Minibinder designs against ribosome-binding factor A

The starting design is a 70-residue minibinder that lays two helices against ribosome-binding factor A from Buchnera aphidicola. All structures and binding outcomes here are computed, not measured.

Target: MLKNFNRAERLGHCFQKELSYILYHNIHDPRLFHKGTITNVSVSRDFKYGKVFIILWSLQNKKKISQYLKILQNASGFISFLLGKRISLRILPKLFFFHDSSFLEGEKISLILKKK

Starting design: MEGLSPSERLDVIHYTTIRALLALLQRLEKEAEENPERKEELEKQIDMVGQIFHFLVQGYKDMKYAMAQQ

Co-folded model of the target and the binder:
């Protein structure tokens, strides 16, 4: 496995940082403003697509979570435009937003400790 | 935590801390919904704790990325 295979990983880390800044500072819609935190971004190997995973601070109702993600997805073109300006991308990525529920269930901690 | 790698110890500490902060945020939001007269005050508290949550996630991702580059 070559290190060039990790270019998508490096871009994913960069996207996570830059999209976090955009979401926190540039998105002023009160339905989106300060409601969650981006925990991970997975970028496709061709760099054209990004899966963005978000923890929501207090929205635990599935209907409200779905509404938040729909509003965010509808803004994805604008968010991608801002991302491209911040890191000078030649091709604006398509962004898809998903809820990250892994922290609420404690499964990751249990799996780590179970290795013992 | 005996036998865990440094990266695994970081994971346990991070996830434990983040779950505690998430529980606090959920309680504050519930209080704001139940006490409309205090909503503005509680939303400021939610924003403050949320900022801490945000920075902790960023720091964790940076540390994990740096570890992966070694």
């Amino acid at each position: 496995m070559l290190k060039n295979f990790n270019r998508a990983e490096r871009l994913g880390h960069c996207f996570q940082k830059e999209l976090s800044y955009i979401l926190y500072h540039n998105i002023h819609d009160p339905r989106l403003f300060h409601k969650g935190t981006i925990t991970n971004v997975s970028v496709s190997r061709d760099f054209k697509y990004g899966k963005v995973f978000i923890i929501l601070w207090s929205l635990q109702n599935k209907k409200k979570i779905s509404q938040y993600l729909k509003i965010l997805q509808n803004a994805s073109g604008f968010i991608s435009f801002l991302l491209g300006k911040r890191i000078s991308l030649r091709i604006l990525p398509k962004l898809f937003f998903f809820h990250d529920s892994s922290f609420l269930e404690g499964e990751k901690i249990s799996l780590i400790l179970k290795k013992k | 935590m005996e036998g865990l790698s440094p990266s695994e110890r970081l994971d346990v500490i991070h996830y434990t801390t983040i779950r505690a902060l998430l529980a606090l945020l959920q309680r504050l939001e519930k209080e704001a919904e139940e006490n409309p007269e205090r909503k503005e005050e509680l939303e400021k508290q939610i924003d403050m704790v949320g900022q801490i949550f945000h920075f902790l996630v960023q720091g964790y991702k940076d540390m994990k990325y740096a570890m992966a580059q070694q």

Binder helix 1 lies along target Phe103, Leu104, Ile109 and Ile112 and reaches target Trp57. Helix 2 crosses the target strand carrying Thr37 and Thr39 and follows the target helix from Tyr24 to Arg10. Below, residues belong to the binder unless marked as the target's.

Glu8Pro + Gln51Phe + Gln58Asn is predicted to be far weaker than the starting design. Pro8 gives up the salt bridge to target Lys115 and may strain its helix, while Phe51 stays against target Tyr24. The shorter Asn58 hydrogen bonds to target Gln16 instead of Ser20. Any of these could contribute.

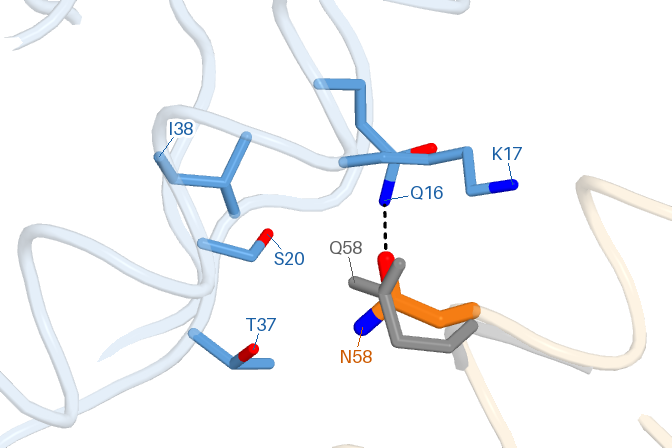
Gln58Asn, with the old side chain gray, the new one orange, and target residues including Gln16, Ser20 and Thr37 blue. Throughout, dashed lines are the polar contacts of just the one model drawn; the description keeps to bonds found in a majority of the models.

For the binder carrying Gly3Arg + Gly50Met + Tyr65Thr, modelled association is strongly disfavored relative to the start. Threonine removes the ring that lay against target Arg10 and His13, but this design cannot be placed reliably on the target, so contacts cannot explain the result.

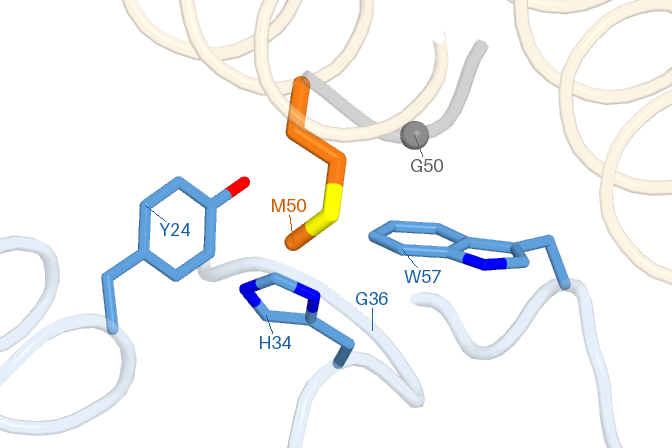
Gly50Met beside target Tyr24, His34 and Trp57.

With Tyr15Phe, the predicted hold on the target is about unchanged. The ring keeps target Lys108 and Ile109 while losing target Phe103 and Ile112, which suggests the hydroxyl is dispensable. The start remains the best design so far.

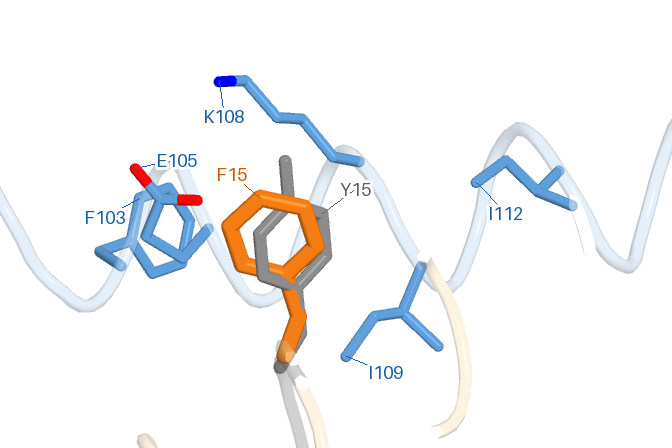
Tyr15Phe among target Phe103, Lys108, Ile109 and Ile112.

The Glu8Phe + Tyr15Phe + Leu25Ile + Val57Ser variant shows reduced binding in the prediction. Ile25 still meets target Trp57, but Phe8 loses the salt bridge, Phe15 shifts to target Ser102 and Gly106, and the small Ser57 only grazes target Thr37. Since Tyr15Phe alone is tolerated, the other changes or their combination are probably responsible.

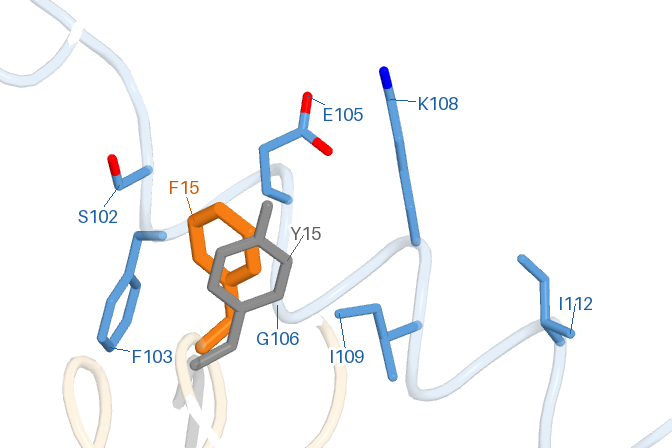
Tyr15Phe with target Ser102, Phe103, Gly106 and Ile109.

The Tyr65Phe variant roughly keeps its predicted affinity and is not adopted. The ring still rests on target Arg10 and His13 and adds target Glu9, so this packing does not seem to need the hydroxyl.

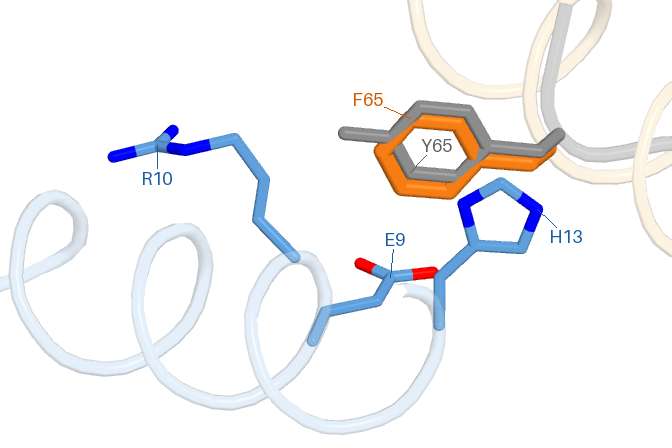
Tyr65Phe beside target Glu9, Arg10 and His13.

Gly3Gln + Leu4Val + Ile46Val + Lys61Tyr is computed to be weaker than the start. Gln3 reaches target Lys116, but the shorter valines draw back from target Ile112 and Trp57. Tyr61 lies against target Thr39 and Asn40 without lysine's hydrogen bonds to them. Reduced packing and a bulky ring at 61 are both possible causes.

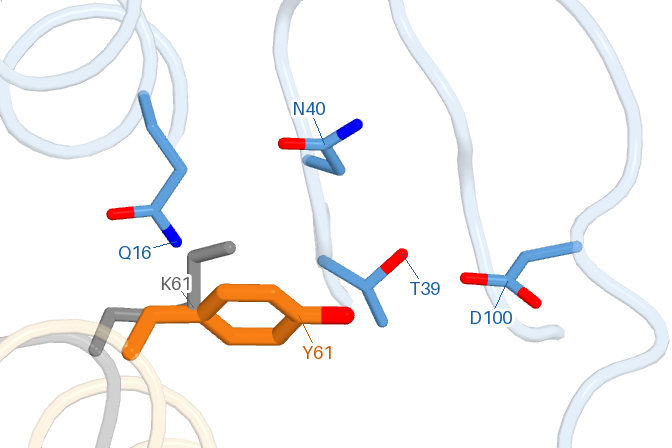
Lys61Tyr near target Gln16, Thr39 and Asn40.

For the binder carrying Tyr15Arg, predicted association is on par with the start, which is retained. Arginine's long stem preserves packing with target Phe103, Lys108 and Ile109, and the residue hydrogen bonds to the backbone of target Ser102 and Glu105. Lost contacts with target Ile112 and Lys115 may offset that gain.

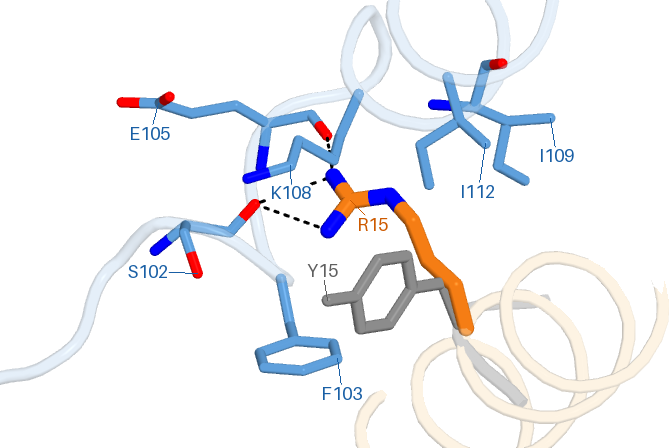
Tyr15Arg with target Ser102, Phe103, Glu105 and Lys108.

With Arg19Asn + Phe53Met + Tyr65Phe, the modelled hold tightens, and these changes are carried forward. Asn19 gives up arginine's hydrogen bond to the target Phe103 backbone, Met53 keeps target Trp57 but leaves target Thr37 and Ile55, and Phe65 packs as tyrosine did. Meanwhile His54 gains packing with target Tyr24 and a hydrogen bond to target Thr37. Flexible methionine may let helix 2 settle better, though its effect is not isolated.

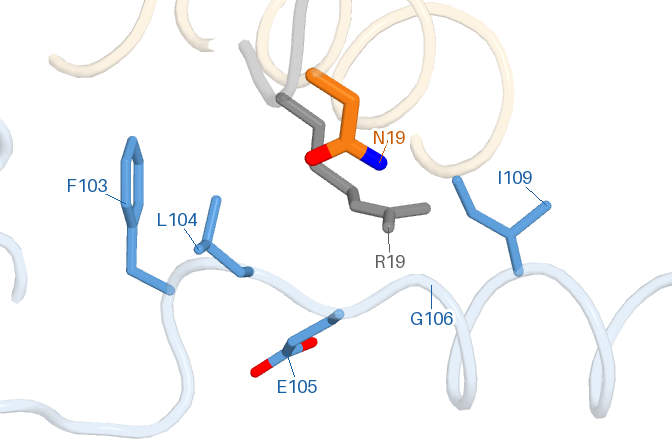
Arg19Asn near target Phe103, Leu104, Gly106 and Ile109.

The His14Phe variant shows essentially unchanged predicted binding against the new best design so far, and is set aside. Histidine had no lasting contact, whereas phenylalanine meets the ring of target Phe103. Contacts with target Trp57 and Tyr24 are reshuffled, with both gains and losses.

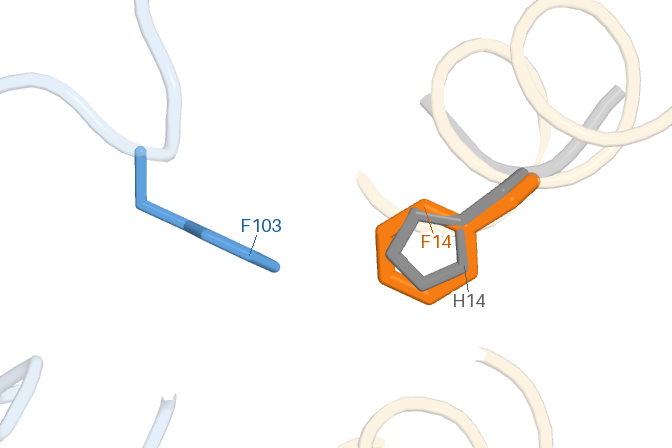
His14Phe beside target Phe103.

The His14Phe + Tyr15Phe + Gln26Arg + Gly50Arg variant gains predicted affinity and becomes the best design so far. Both phenylalanines now touch target Phe103, forming an aromatic cluster. Arg26 hydrogen bonds to the target Trp57 backbone, where glutamine only brushed target Gln60. Arg50 supplies the reach glycine lacked, lying against target Trp57 and hydrogen bonding to target Ser58 and the target His34 backbone, despite the positive target Lys35 nearby. No single change can take the credit.

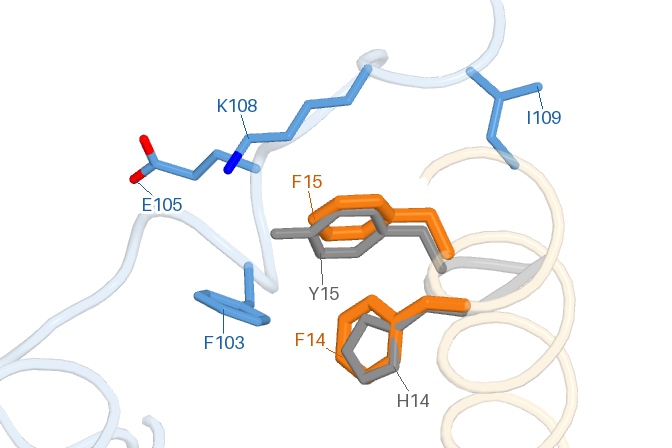
Tyr15Phe and His14Phe with target Phe103, Lys108 and Ile109.

Arg26Met + Gln51Asn + Phe55Leu + Lys61Arg is predicted to be weaker than the best design so far. Asn51 still engages target Tyr24, and Arg61 reproduces lysine's contacts. The likelier costs are that Met26 leaves target Trp57 and Gln60, Leu55 leaves target Tyr24, and Arg50 loses its grip on target His34 and Trp57.

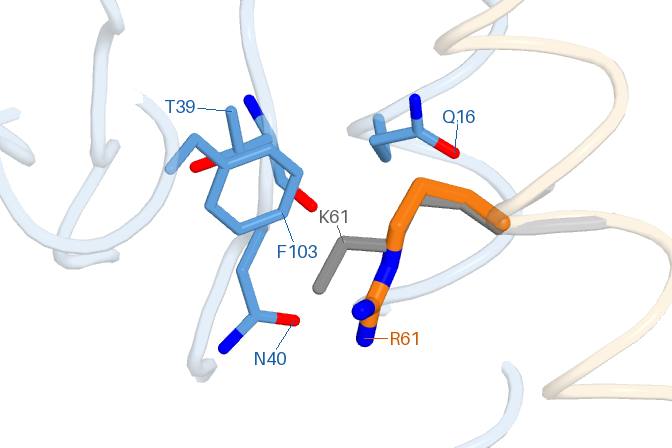
Lys61Arg near target Gln16, Thr39, Asn40 and Phe103.

For the binder carrying Leu25Asp, computed association is favored over the best design so far, and the change is kept. Leucine lay against target Trp57, while the small, charged aspartate merely skims target Ser58, and Arg26 loses its contacts too. These local losses do not explain the gain. A new hydrogen bond from Gln58 to target Thr37 hints that the binder sits differently.

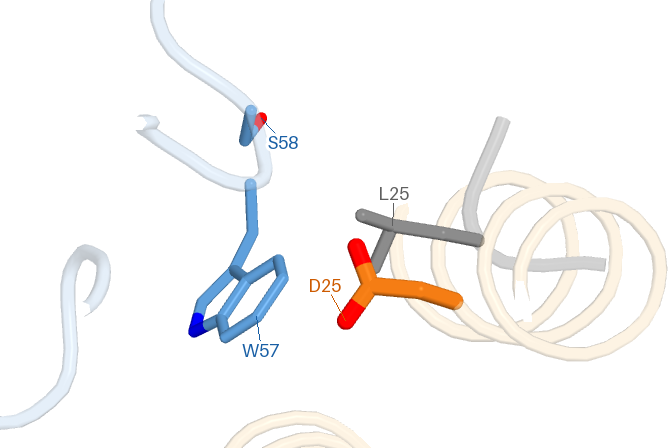
Leu25Asp beside target Trp57 and Ser58.

With Gly3Ala + Leu4Met + Gln58Asn, the predicted hold loosens. Position 3 stays off the target, and Met4 meets target Ile112 as leucine did. Asn58 keeps hydrogen bonds to target Gln16 and Ser20 but loses those to target Thr37 and the target Ile38 backbone. One methylene shorter, it probably cannot bridge the target's helix and strand.

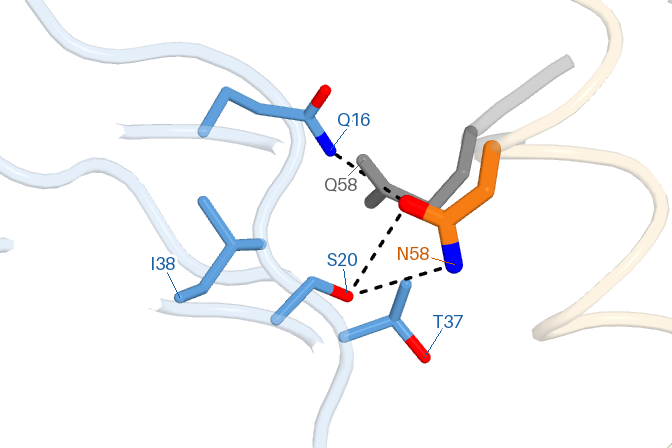
Gln58Asn among target Gln16, Ser20, Thr37 and Ile38.

The Arg26Gln + Gln51Arg + Lys61Leu + Gln69Ala variant shows about the same modelled binding and is not carried forward. Position 26 remains marginal, Arg51 stays on target Tyr24, and Ala69 picks up target Phe5. Leu61 keeps lysine's packing against target Gln16, Thr39 and Phe103 without the backbone hydrogen bond, suggesting that lysine's aliphatic stem does much of its work.

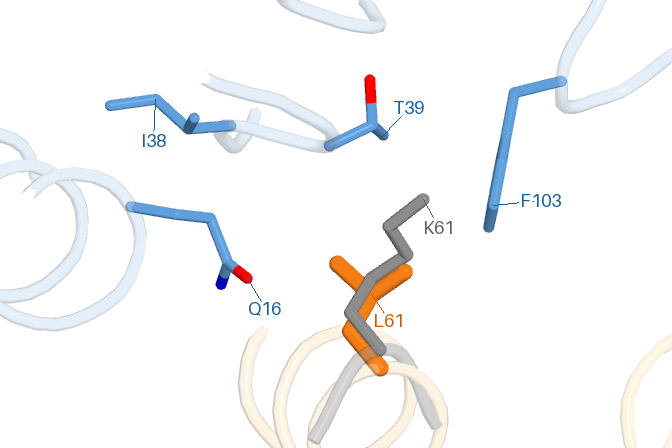
Lys61Leu with target Gln16, Thr39 and Phe103.

The Val12Leu + Ile18Val + Arg50Leu + Met53Phe variant loses a great deal of predicted affinity. Leu12 moves from target Ile112 to target Ile109 and Leu113, and Val18 falls short of target Leu104. Positions 50 and 53 both keep target Trp57, but the backbone hydrogen bond from 50 to target Tyr24 disappears and His54 leaves target Thr37. This fits the idea that a rigid ring at 53 hinders its neighbor, without proving it.

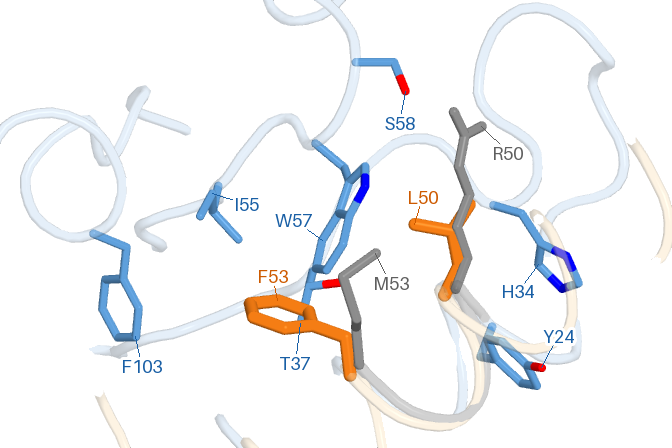
Arg50Leu and Met53Phe near target Tyr24, Thr37, Ile55 and Trp57.

Leu4His is predicted to be about equivalent to the best design so far, so leucine stays. Histidine rests on target Ile112 just as leucine does, suggesting that this loop position accepts a more polar side chain.

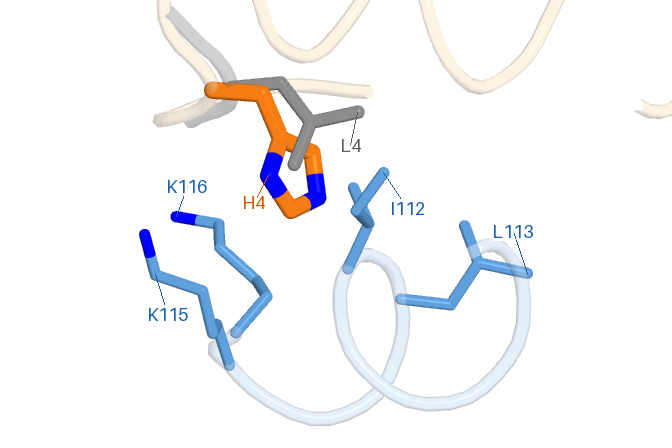
Leu4His beside target Ile112, Leu113, Lys115 and Lys116.

For the binder carrying Glu29Ser + Arg50Lys + Phe65Met, predicted association is strongly disfavored relative to the best design so far. The short Ser29 loses the hydrogen bond to target Ser58. Lys50 bonds to that serine instead but loses the backbone link to target Tyr24, and Met65 keeps target His13 without target Arg10. Weakening both ends of the interface may explain why Gln58, between them, also loses contacts.

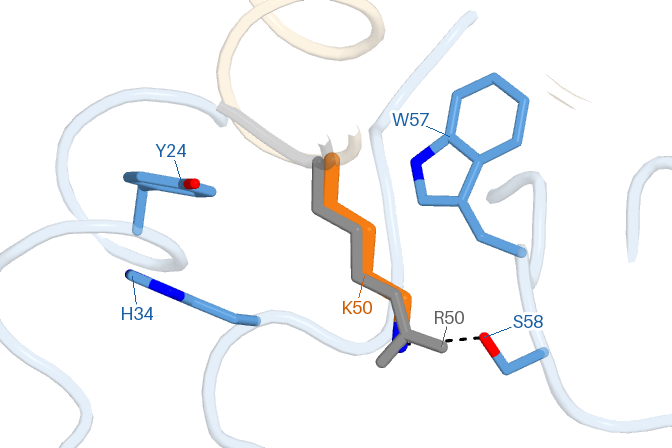
Arg50Lys among target Tyr24, His34, Trp57 and Ser58.

With Gly3Leu + Phe15Ala + Gln58Ala, the computed hold loosens sharply. Leu3 hardly reaches target Lys116, and Ala15 offers target Phe103 and Ile109 only a methyl group while losing target Lys108. Ala58 abandons glutamine's whole hydrogen bond network. The truncations are the likely causes, though their shares cannot be separated.

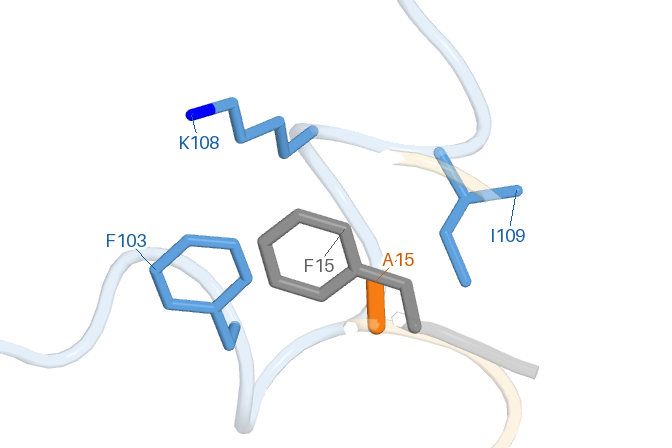
Phe15Ala with target Phe103, Lys108 and Ile109.

The best design overall carries His14Phe + Tyr15Phe + Arg19Asn + Leu25Asp + Gln26Arg + Gly50Arg + Phe53Met + Tyr65Phe. It is predicted to bind far better than the start, with a confidently modelled interface.

Final design: MEGLSPSERLDVIFFTTINALLALDRRLEKEAEENPERKEELEKQIDMVRQIMHFLVQGYKDMKFAMAQQ

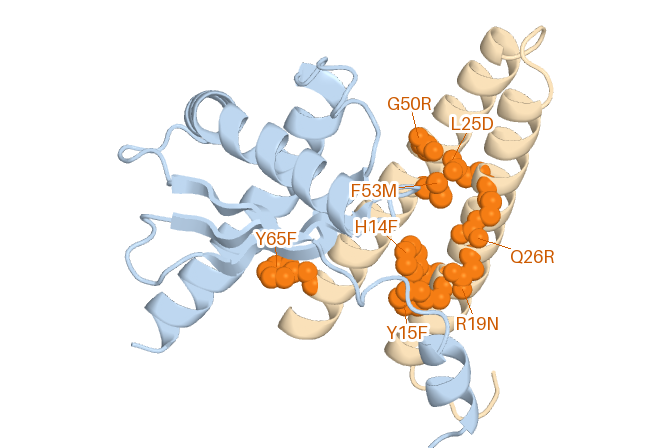
The final complex, with the target pale blue, the binder pale orange, and side chains that differ from the start as orange spheres.

On helix 1, the predictions favor a hydrophobic face: Phe14 and Phe15 around target Phe103, Val12 on target Ile112, and Ile18 and Leu22 on target Leu104. Position 15 tolerates tyrosine, phenylalanine or arginine, all large enough to span target Lys108 and Ile109. Around target Trp57 and Ser58, the favored set is more polar, with Asp25, Glu29 and Arg50 alongside a flexible Met53. Along helix 2, it includes His54 bonding to target Thr37, Gln58 bridging the target's helix and strand, an aliphatic stretch at 61, and an aromatic ring at 65 against target Arg10 and His13.

The predictions argue against restoring leucine at 25. They also disfavor shortening Gln58, cutting position 15 to alanine, replacing Arg50 with leucine or lysine, and removing the ring at 65, although each of those cautions comes from designs with several changes at once.